Scientist: What surface does this binder cover on its target, bacterial glutamine--fructose-6-phosphate aminotransferase?

The target sequence is MEEFLGKRRDEIREAAEFLREANFLYFISRGPSMAAAQQAALTWMEGVHMPTAAMPGASFRHGPYELLRPGFHAICYAPDSQAGFLVEKMTEEMAGFGARVVIFSGRRVKSDNGLFVIELEPGDDYLLPLTAAVPQELLLAQMAKDRGWTAGVFERGSKVTRHQ

The starting binder is MPEEEDEDDFLRRLEEIVKKLKKFLKKFRKKPGKNIEESIIKLYKKLKKKFPNPEDRKLIKRFALIAYGALDNNPKALQELIEELR

Predicted structure:
């Protein structure tokens, strides 16, 4: 993880550029990794000021799958497990329909035109959401900065959530 | 490059916070039957003491919510408990 962060800052900048045109961002995973997707969707709304949705992969296949076309953007999470394999296969299909997908992967996944892979330390369903949390914060900060927001500062959001 | 040094320090703090939460998840999964809310709040308080920077405290809360949710719990329930702690 330290090696990823120290050497891969350019990778995070490239992933942010890969998603630069996103007007809506889906966060999709399966199983326990949905915890990262759900928190990311909230923090992207707060910090990048863009609409988002978090959705389980099975639910996405049953309706929202029809949204796949050029201009669709997503962030996905693939632990080193059967759930991660299913996410990997789904992201390949999404890219085939012209989507741009960034995948935080605890398994080896092959990049292609529509699939930007951020390879992480291998981790199971329960550990990957925390392993992904660090590069996810970096991606959040870069995307916020690229769009003219102050990265890492959520003062208004913090004060509002203090009473919830 | 001062900006990169600041980012390196930030990244080191994030990595340490995440490492402690991963260790918590591993231990808790081995000993089911403990009250997860009490256990994770205890860790949250310990992390807040170790990392007093307000920005780190926001991240500790967010990452604790991820850990709690990964164990198939509703993160809103933990968020409410944390907000009561002040």
């Amino acid at each position: 993880m330290e090696e990823f962060l120290g050497k891969r800052r350019d990778e995070i900048r490239e992933a942010a550029e890969f998603l630069r045109e996103a007007n809506f961002l889906y966060f999709i995973s399966r199983g326990p990794s949905m915890a990262a997707a759900q928190q990311a969707a909230l923090t992207w709304m707060e910090g990048v000021h863009m609409p988002t949705a978090a959705m389980p992969g099975a639910s996405f296949r049953h309706g929202p799958y029809e949204l796949l076309r050029p201009g669709f953007h997503a962030i996905c999470y693939a632990p080193d497990s059967q759930a991660g394999f299913l996410v990997e296969k789904m992201t390949e299909e999404m890219a085939g329909f012209g989507a741009r997908v960034v995948i935080f992967s605890g398994r080896r996944v092959k990049s292609d035109n529509g699939l930007f892979v951020i390879e992480l330390e291998p981790g199971d369903d329960y550990l990957l959401p925390l392993t992904a949390a660090v590069p996810q914060e970096l991606l959040l900060a870069q995307m916020a900065k690229d769009r003219g927001w102050t990265a890492g500062v959520f003062e208004r959001g913090s004060k509002v959530t203090r009473h919830q | 490059m001062p900006e990169e040094e600041d980012e390196d320090d930030f990244l080191r703090r994030l990595e340490e916070i995440v490492k402690k939460l991963k260790k918590f998840l591993k231990k808790f999964r081995k000993k089911p039957g403990k009250n997860i809310e009490e256990s994770i709040i205890k860790l949250y308080k310990k992390l807040k003491k170790k990392f007093p920077n307000p920005e780190d405290r926001k991240l500790i809360k967010r990452f604790a919510l991820i850990a709690y949710g990964a164990l198939d719990n509703n993160p809103k329930a933990l968020q409410e408990l944390i907000e009561e702690l002040r």

Colleague: Its first and third helices lie over a mostly helical patch, with the target's L127, L130 and V134 in the middle and charged R9, D124 and E137 around them. All structures and outcomes here come from prediction, not measurement, and real binding may differ.

Scientist: In the binder's third helix, R62 forms a salt bridge with the target's E137. What does R62→L do?

Colleague: The variant is predicted to bind far more weakly, and no reliable pose emerges. Leucine cannot pair with E137, which suggests that this charge pair helps anchor the binder.

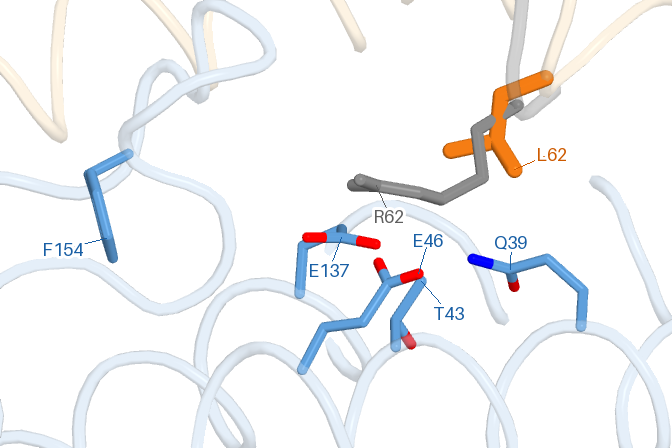
R62→L beside the target's Q39, T43 and E137, with the old side chain gray, the new one orange and target residues blue. Dashes in these pictures mark polar contacts in a single prediction; some don't hold up in repeat predictions, and the text doesn't count them.

Scientist: E55, in the same helix, has no steady target contact. What about E55→P?

Colleague: Predicted affinity falls sharply. Proline makes no steady contact either, but the binder shifts, gaining salt bridges to the target's E46 and E121 while losing one to R9 and a hydrogen bond to T131. Proline's constrained backbone may alter how the helix sits.

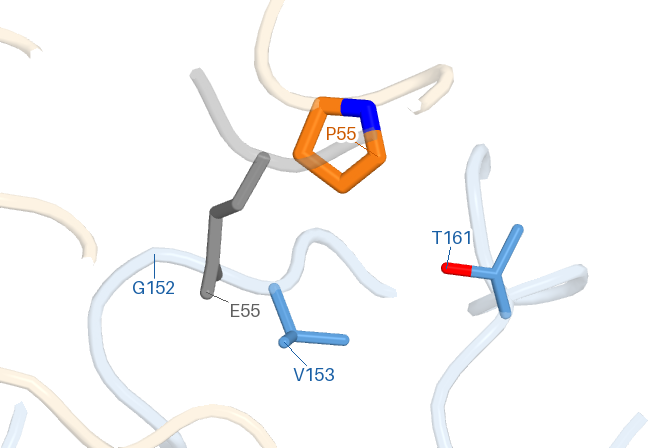
E55→P near the target's G152, V153 and T161.

Scientist: The first helix's K22 rests against the target's L127, L130 and T131, hydrogen bonding to T131. And K22→E?

Colleague: Computed binding goes down. Glutamate keeps only the L130 contact, probably because it is shorter, and its charge may be unwelcome near the target's E121. The starting design remains the parent.

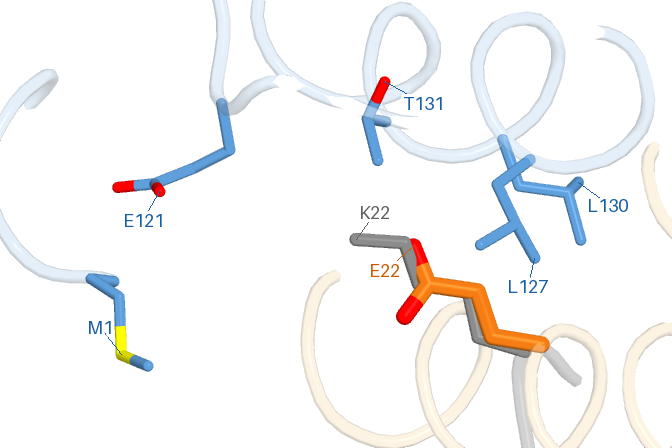
K22→E with the target's E121, L127, L130 and T131.

Scientist: G69, in the third helix, just grazes the target's A35. How does G69→R fare?

Colleague: It is predicted to bind more tightly and becomes the parent. Arginine lies against the target's A35 and Q38 and hydrogen bonds to Q39. It seems to fill space that glycine leaves empty while offering a polar partner.

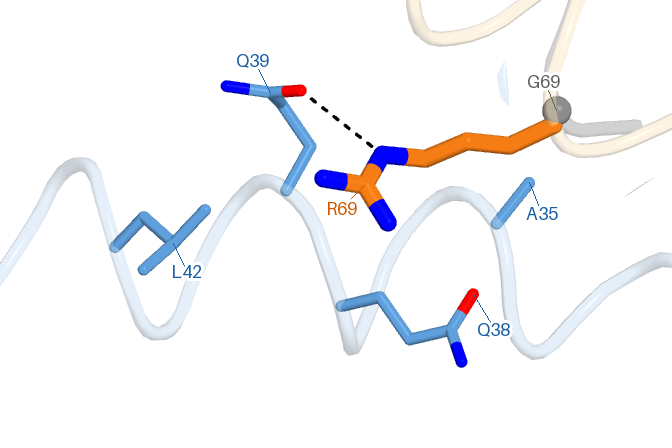
G69→R with the target's A35, Q38 and Q39.

Scientist: The first helix's V18 touches the target's L130. What happens with V18→I?

Colleague: This variant is predicted to bind worse. Isoleucine also reaches the target's A133, but the third helix loses contacts with T43, L130 and E137. The extra methyl group may crowd an already snug fit.

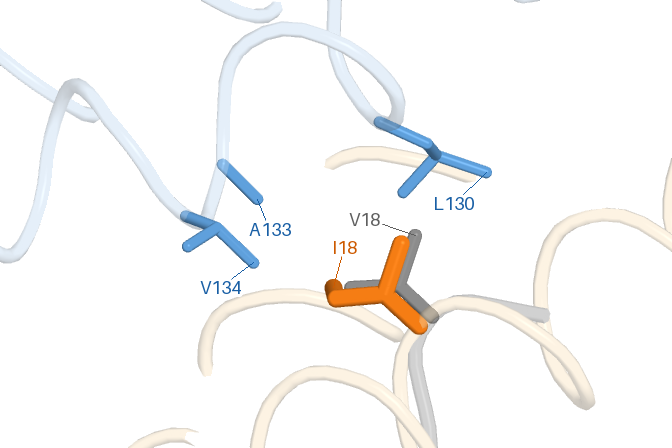
V18→I with the target's L130, A133 and V134.

Scientist: Back to the binder's R69, which meets A35, Q38 and Q39 on the target. What about R69→F?

Colleague: Computed binding drops steeply. The ring still touches A35 and Q38, but the hydrogen bond to Q39 disappears. Neither glycine nor phenylalanine has a side chain that can make that bond, so arginine's advantage probably goes beyond bulk.

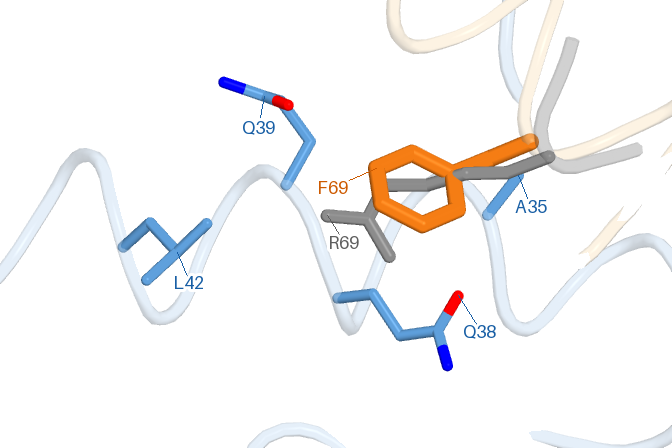
R69→F with the target's A35, Q38 and Q39.

Scientist: D6 sits in the binder's opening loop, with no lasting target contact. What does D6→F do?

Colleague: Predicted affinity stays about the same. Phenylalanine finds no steady partner either, and the mutation is not kept.

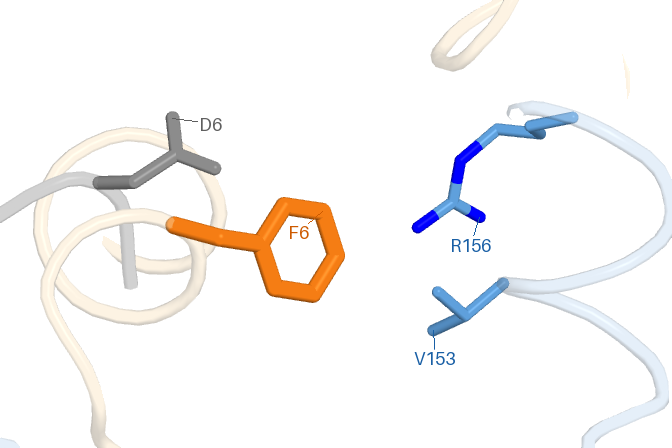
D6→F near the target's V153 and R156.

Scientist: E7, early in the first helix, has a salt bridge to the target's R9. And E7→I?

Colleague: Predicted affinity rises, and the mutation joins G69→R in the parent. Isoleucine packs against R9. The binder's L11 moves from the target's L5 to R9, while its F63 and A67 pick up V134 and L130, respectively. Added nonpolar packing apparently outweighs the lost charge pair.

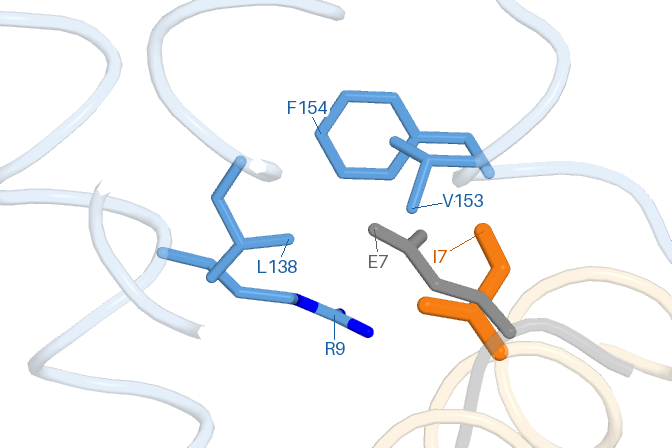
E7→I with the target's R9, L138, V153 and F154.

Scientist: In that helix, E15 leans on the target's V134. How does E15→L turn out?

Colleague: The variant is predicted to bind much worse. Leucine keeps V134 and adds the target's M1 and E2, but the pose shifts and contacts with R9, T43 and E137 are lost. The new packing may draw the binder away from a better fit.

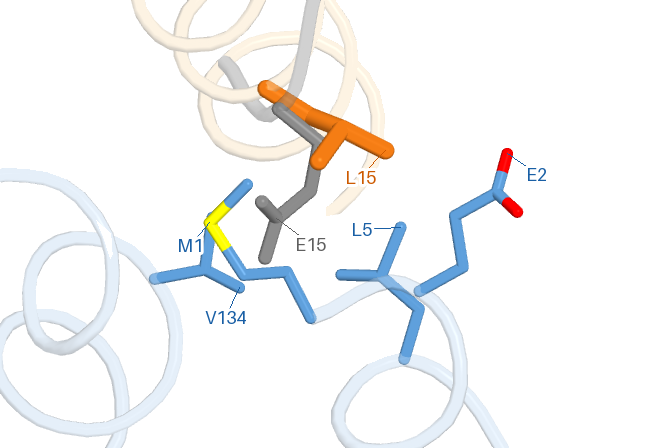
E15→L with the target's M1, E2 and V134.

Scientist: Further along, R29 pairs with the target's D124 and lies against Y126. What about R29→F?

Colleague: It is predicted to bind more weakly. Phenylalanine retains Y126 but cannot form the salt bridge, which is the likely cost.

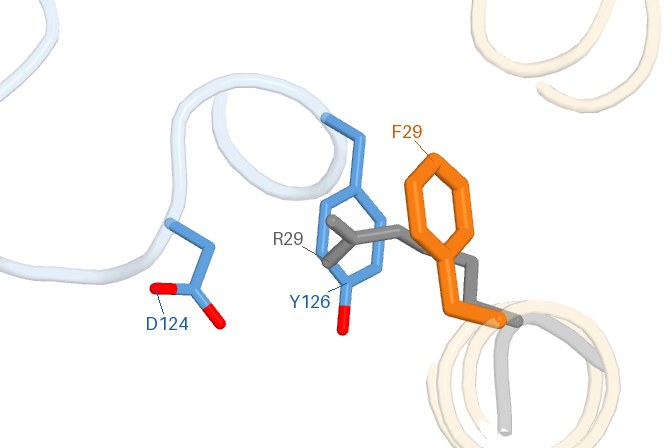
R29→F with the target's D124 and Y126.

Scientist: The binder's loop residue E3 has no consistent target contact. Does E3→D matter?

Colleague: Computed binding is essentially unchanged. Aspartate brushes the target's G157, and the binder's L59 gains V153, apparently to little effect. The parent stays.

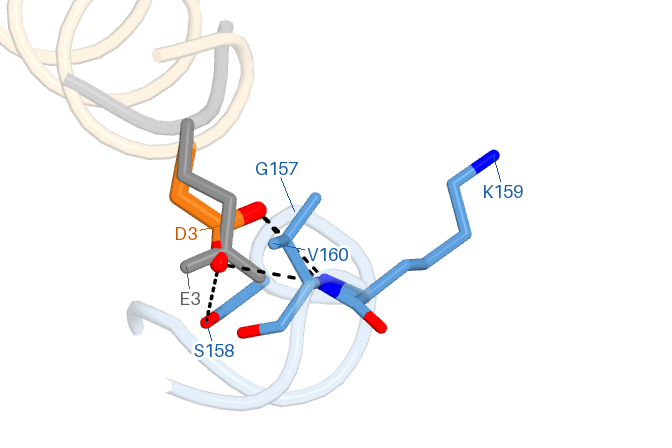
E3→D near the target's G157, S158 and K159.

Scientist: E5, in the same loop, also lacks a steady partner. And E5→D?

Colleague: Predicted affinity holds about level. Aspartate keeps the charge and stays clear of the target, and it is not carried forward.

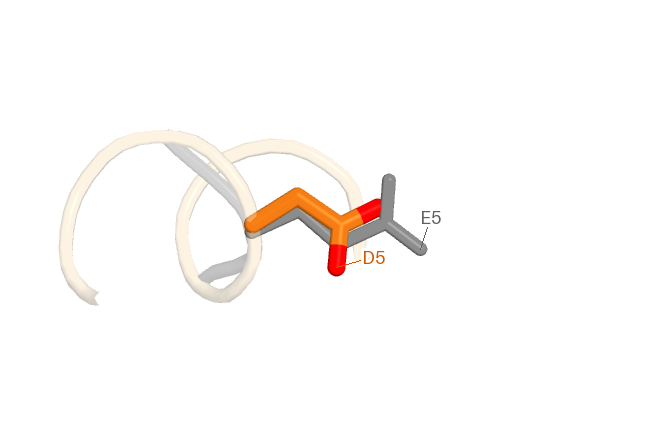
E5→D, with no target residue close enough to be drawn.

Scientist: F10 is in the first helix, without a steady target contact. What comes of F10→V?

Colleague: Computed binding goes up, making this the new parent. Valine touches the target's R156, and the binder's I7 gains V153. The binder's E55 now hydrogen bonds to R156 through its own backbone, and also to the backbone of G157. The smaller side chain plausibly lets this target loop settle closer.

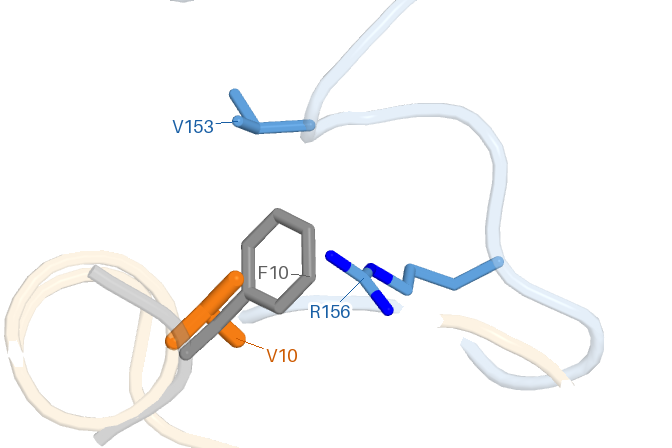
F10→V with the target's V153 and R156.

Scientist: The third helix's F63 covers the target's A133, V134 and E137. What does F63→I do?

Colleague: Predicted affinity falls a long way. Isoleucine reaches only A133, and the binder's A67 loses L130, though a salt bridge appears between the binder's R12 and the target's E2. The broad ring seems to span a surface that isoleucine cannot.

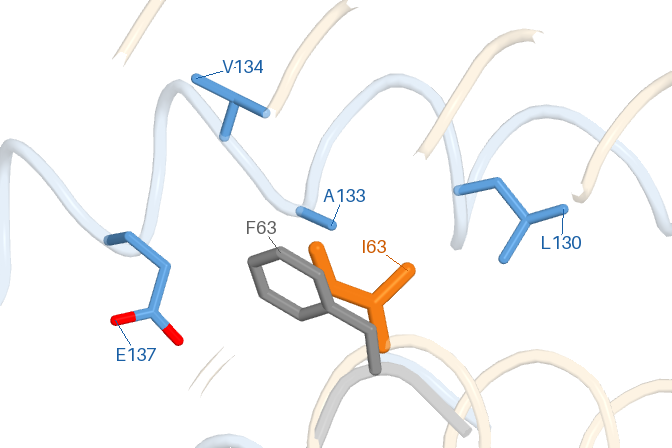
F63→I with the target's L130, A133, V134 and E137.

Scientist: L14, in the first helix, sits against the target's V134. How about L14→Q?

Colleague: That variant is predicted to bind worse. Glutamine still touches V134, but the binder's I7 loses V153 and its E55 loses the backbone bond to R156. A polar amide probably suits this nonpolar spot poorly, and the disturbance may spread to the target loop.

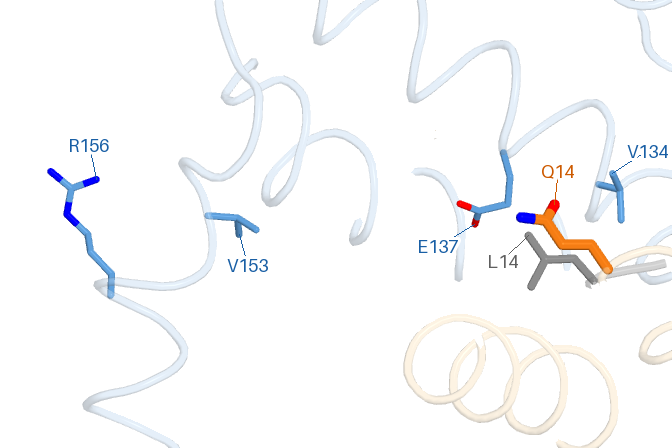
L14→Q with the target's V134, E137, V153 and R156.

Scientist: In the same helix, L25 contacts the target's Y126 and L130. And L25→V?

Colleague: It is predicted to bind about as well as the parent, which stays. Valine touches the target's L127 instead, and the binder's L14 loses V134. Either nonpolar side chain appears to serve here.

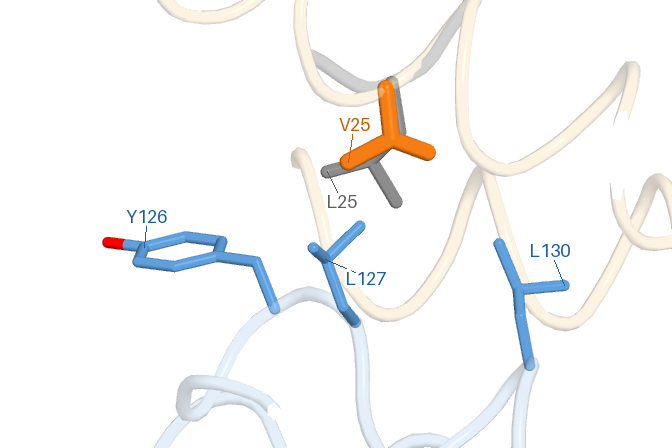
L25→V with the target's Y126, L127 and L130.

Scientist: N35, in a binder loop, makes no stable contact with the target. What happens with N35→D?

Colleague: Computed binding barely moves, and the mutation is not kept. Aspartate has no steady contact either, so its charge is probably too distant to matter.

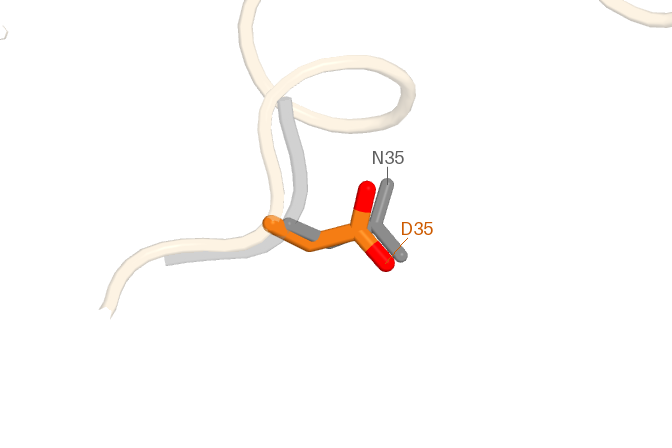
N35→D, with no target residue near enough to be drawn.

Scientist: Which design comes out best overall?

Colleague: The one carrying E7→I + F10→V + G69→R. It has a confidently modelled interface and is predicted to bind far more tightly than the starting design.

Its sequence is MPEEEDIDDVLRRLEEIVKKLKKFLKKFRKKPGKNIEESIIKLYKKLKKKFPNPEDRKLIKRFALIAYRALDNNPKALQELIEELR

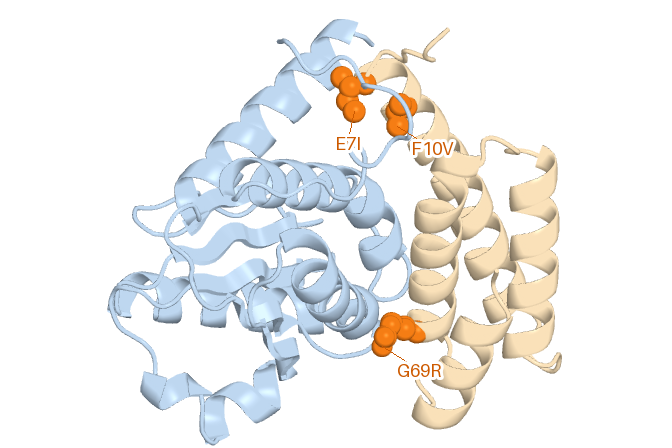
The final complex, with the target pale blue, the binder pale orange and side chains that differ from the start as orange spheres.

Scientist: So what does this target want from a binder?

Colleague: The predictions favor a closely fitted nonpolar center over the target's L130, A133 and V134, with a broad ring at binder position 63, leucine at 14 and valine rather than isoleucine at 18. Around it, they favor long, positively charged side chains: R62 for the target's E137, R29 for D124, K22 for T131 and E121, and R69 for Q39. Near the target's R9 and its V153 to G157 loop, they prefer isoleucine at binder position 7 and a compact valine at 10.

They argue against swapping those arginines for nonpolar residues, reversing the charge at 22, or putting proline at 55 or leucine at 15, both of which shift the pose. Valine at 25 and the loop mutations tried at 3, 5, 6 and 35 make little predicted difference.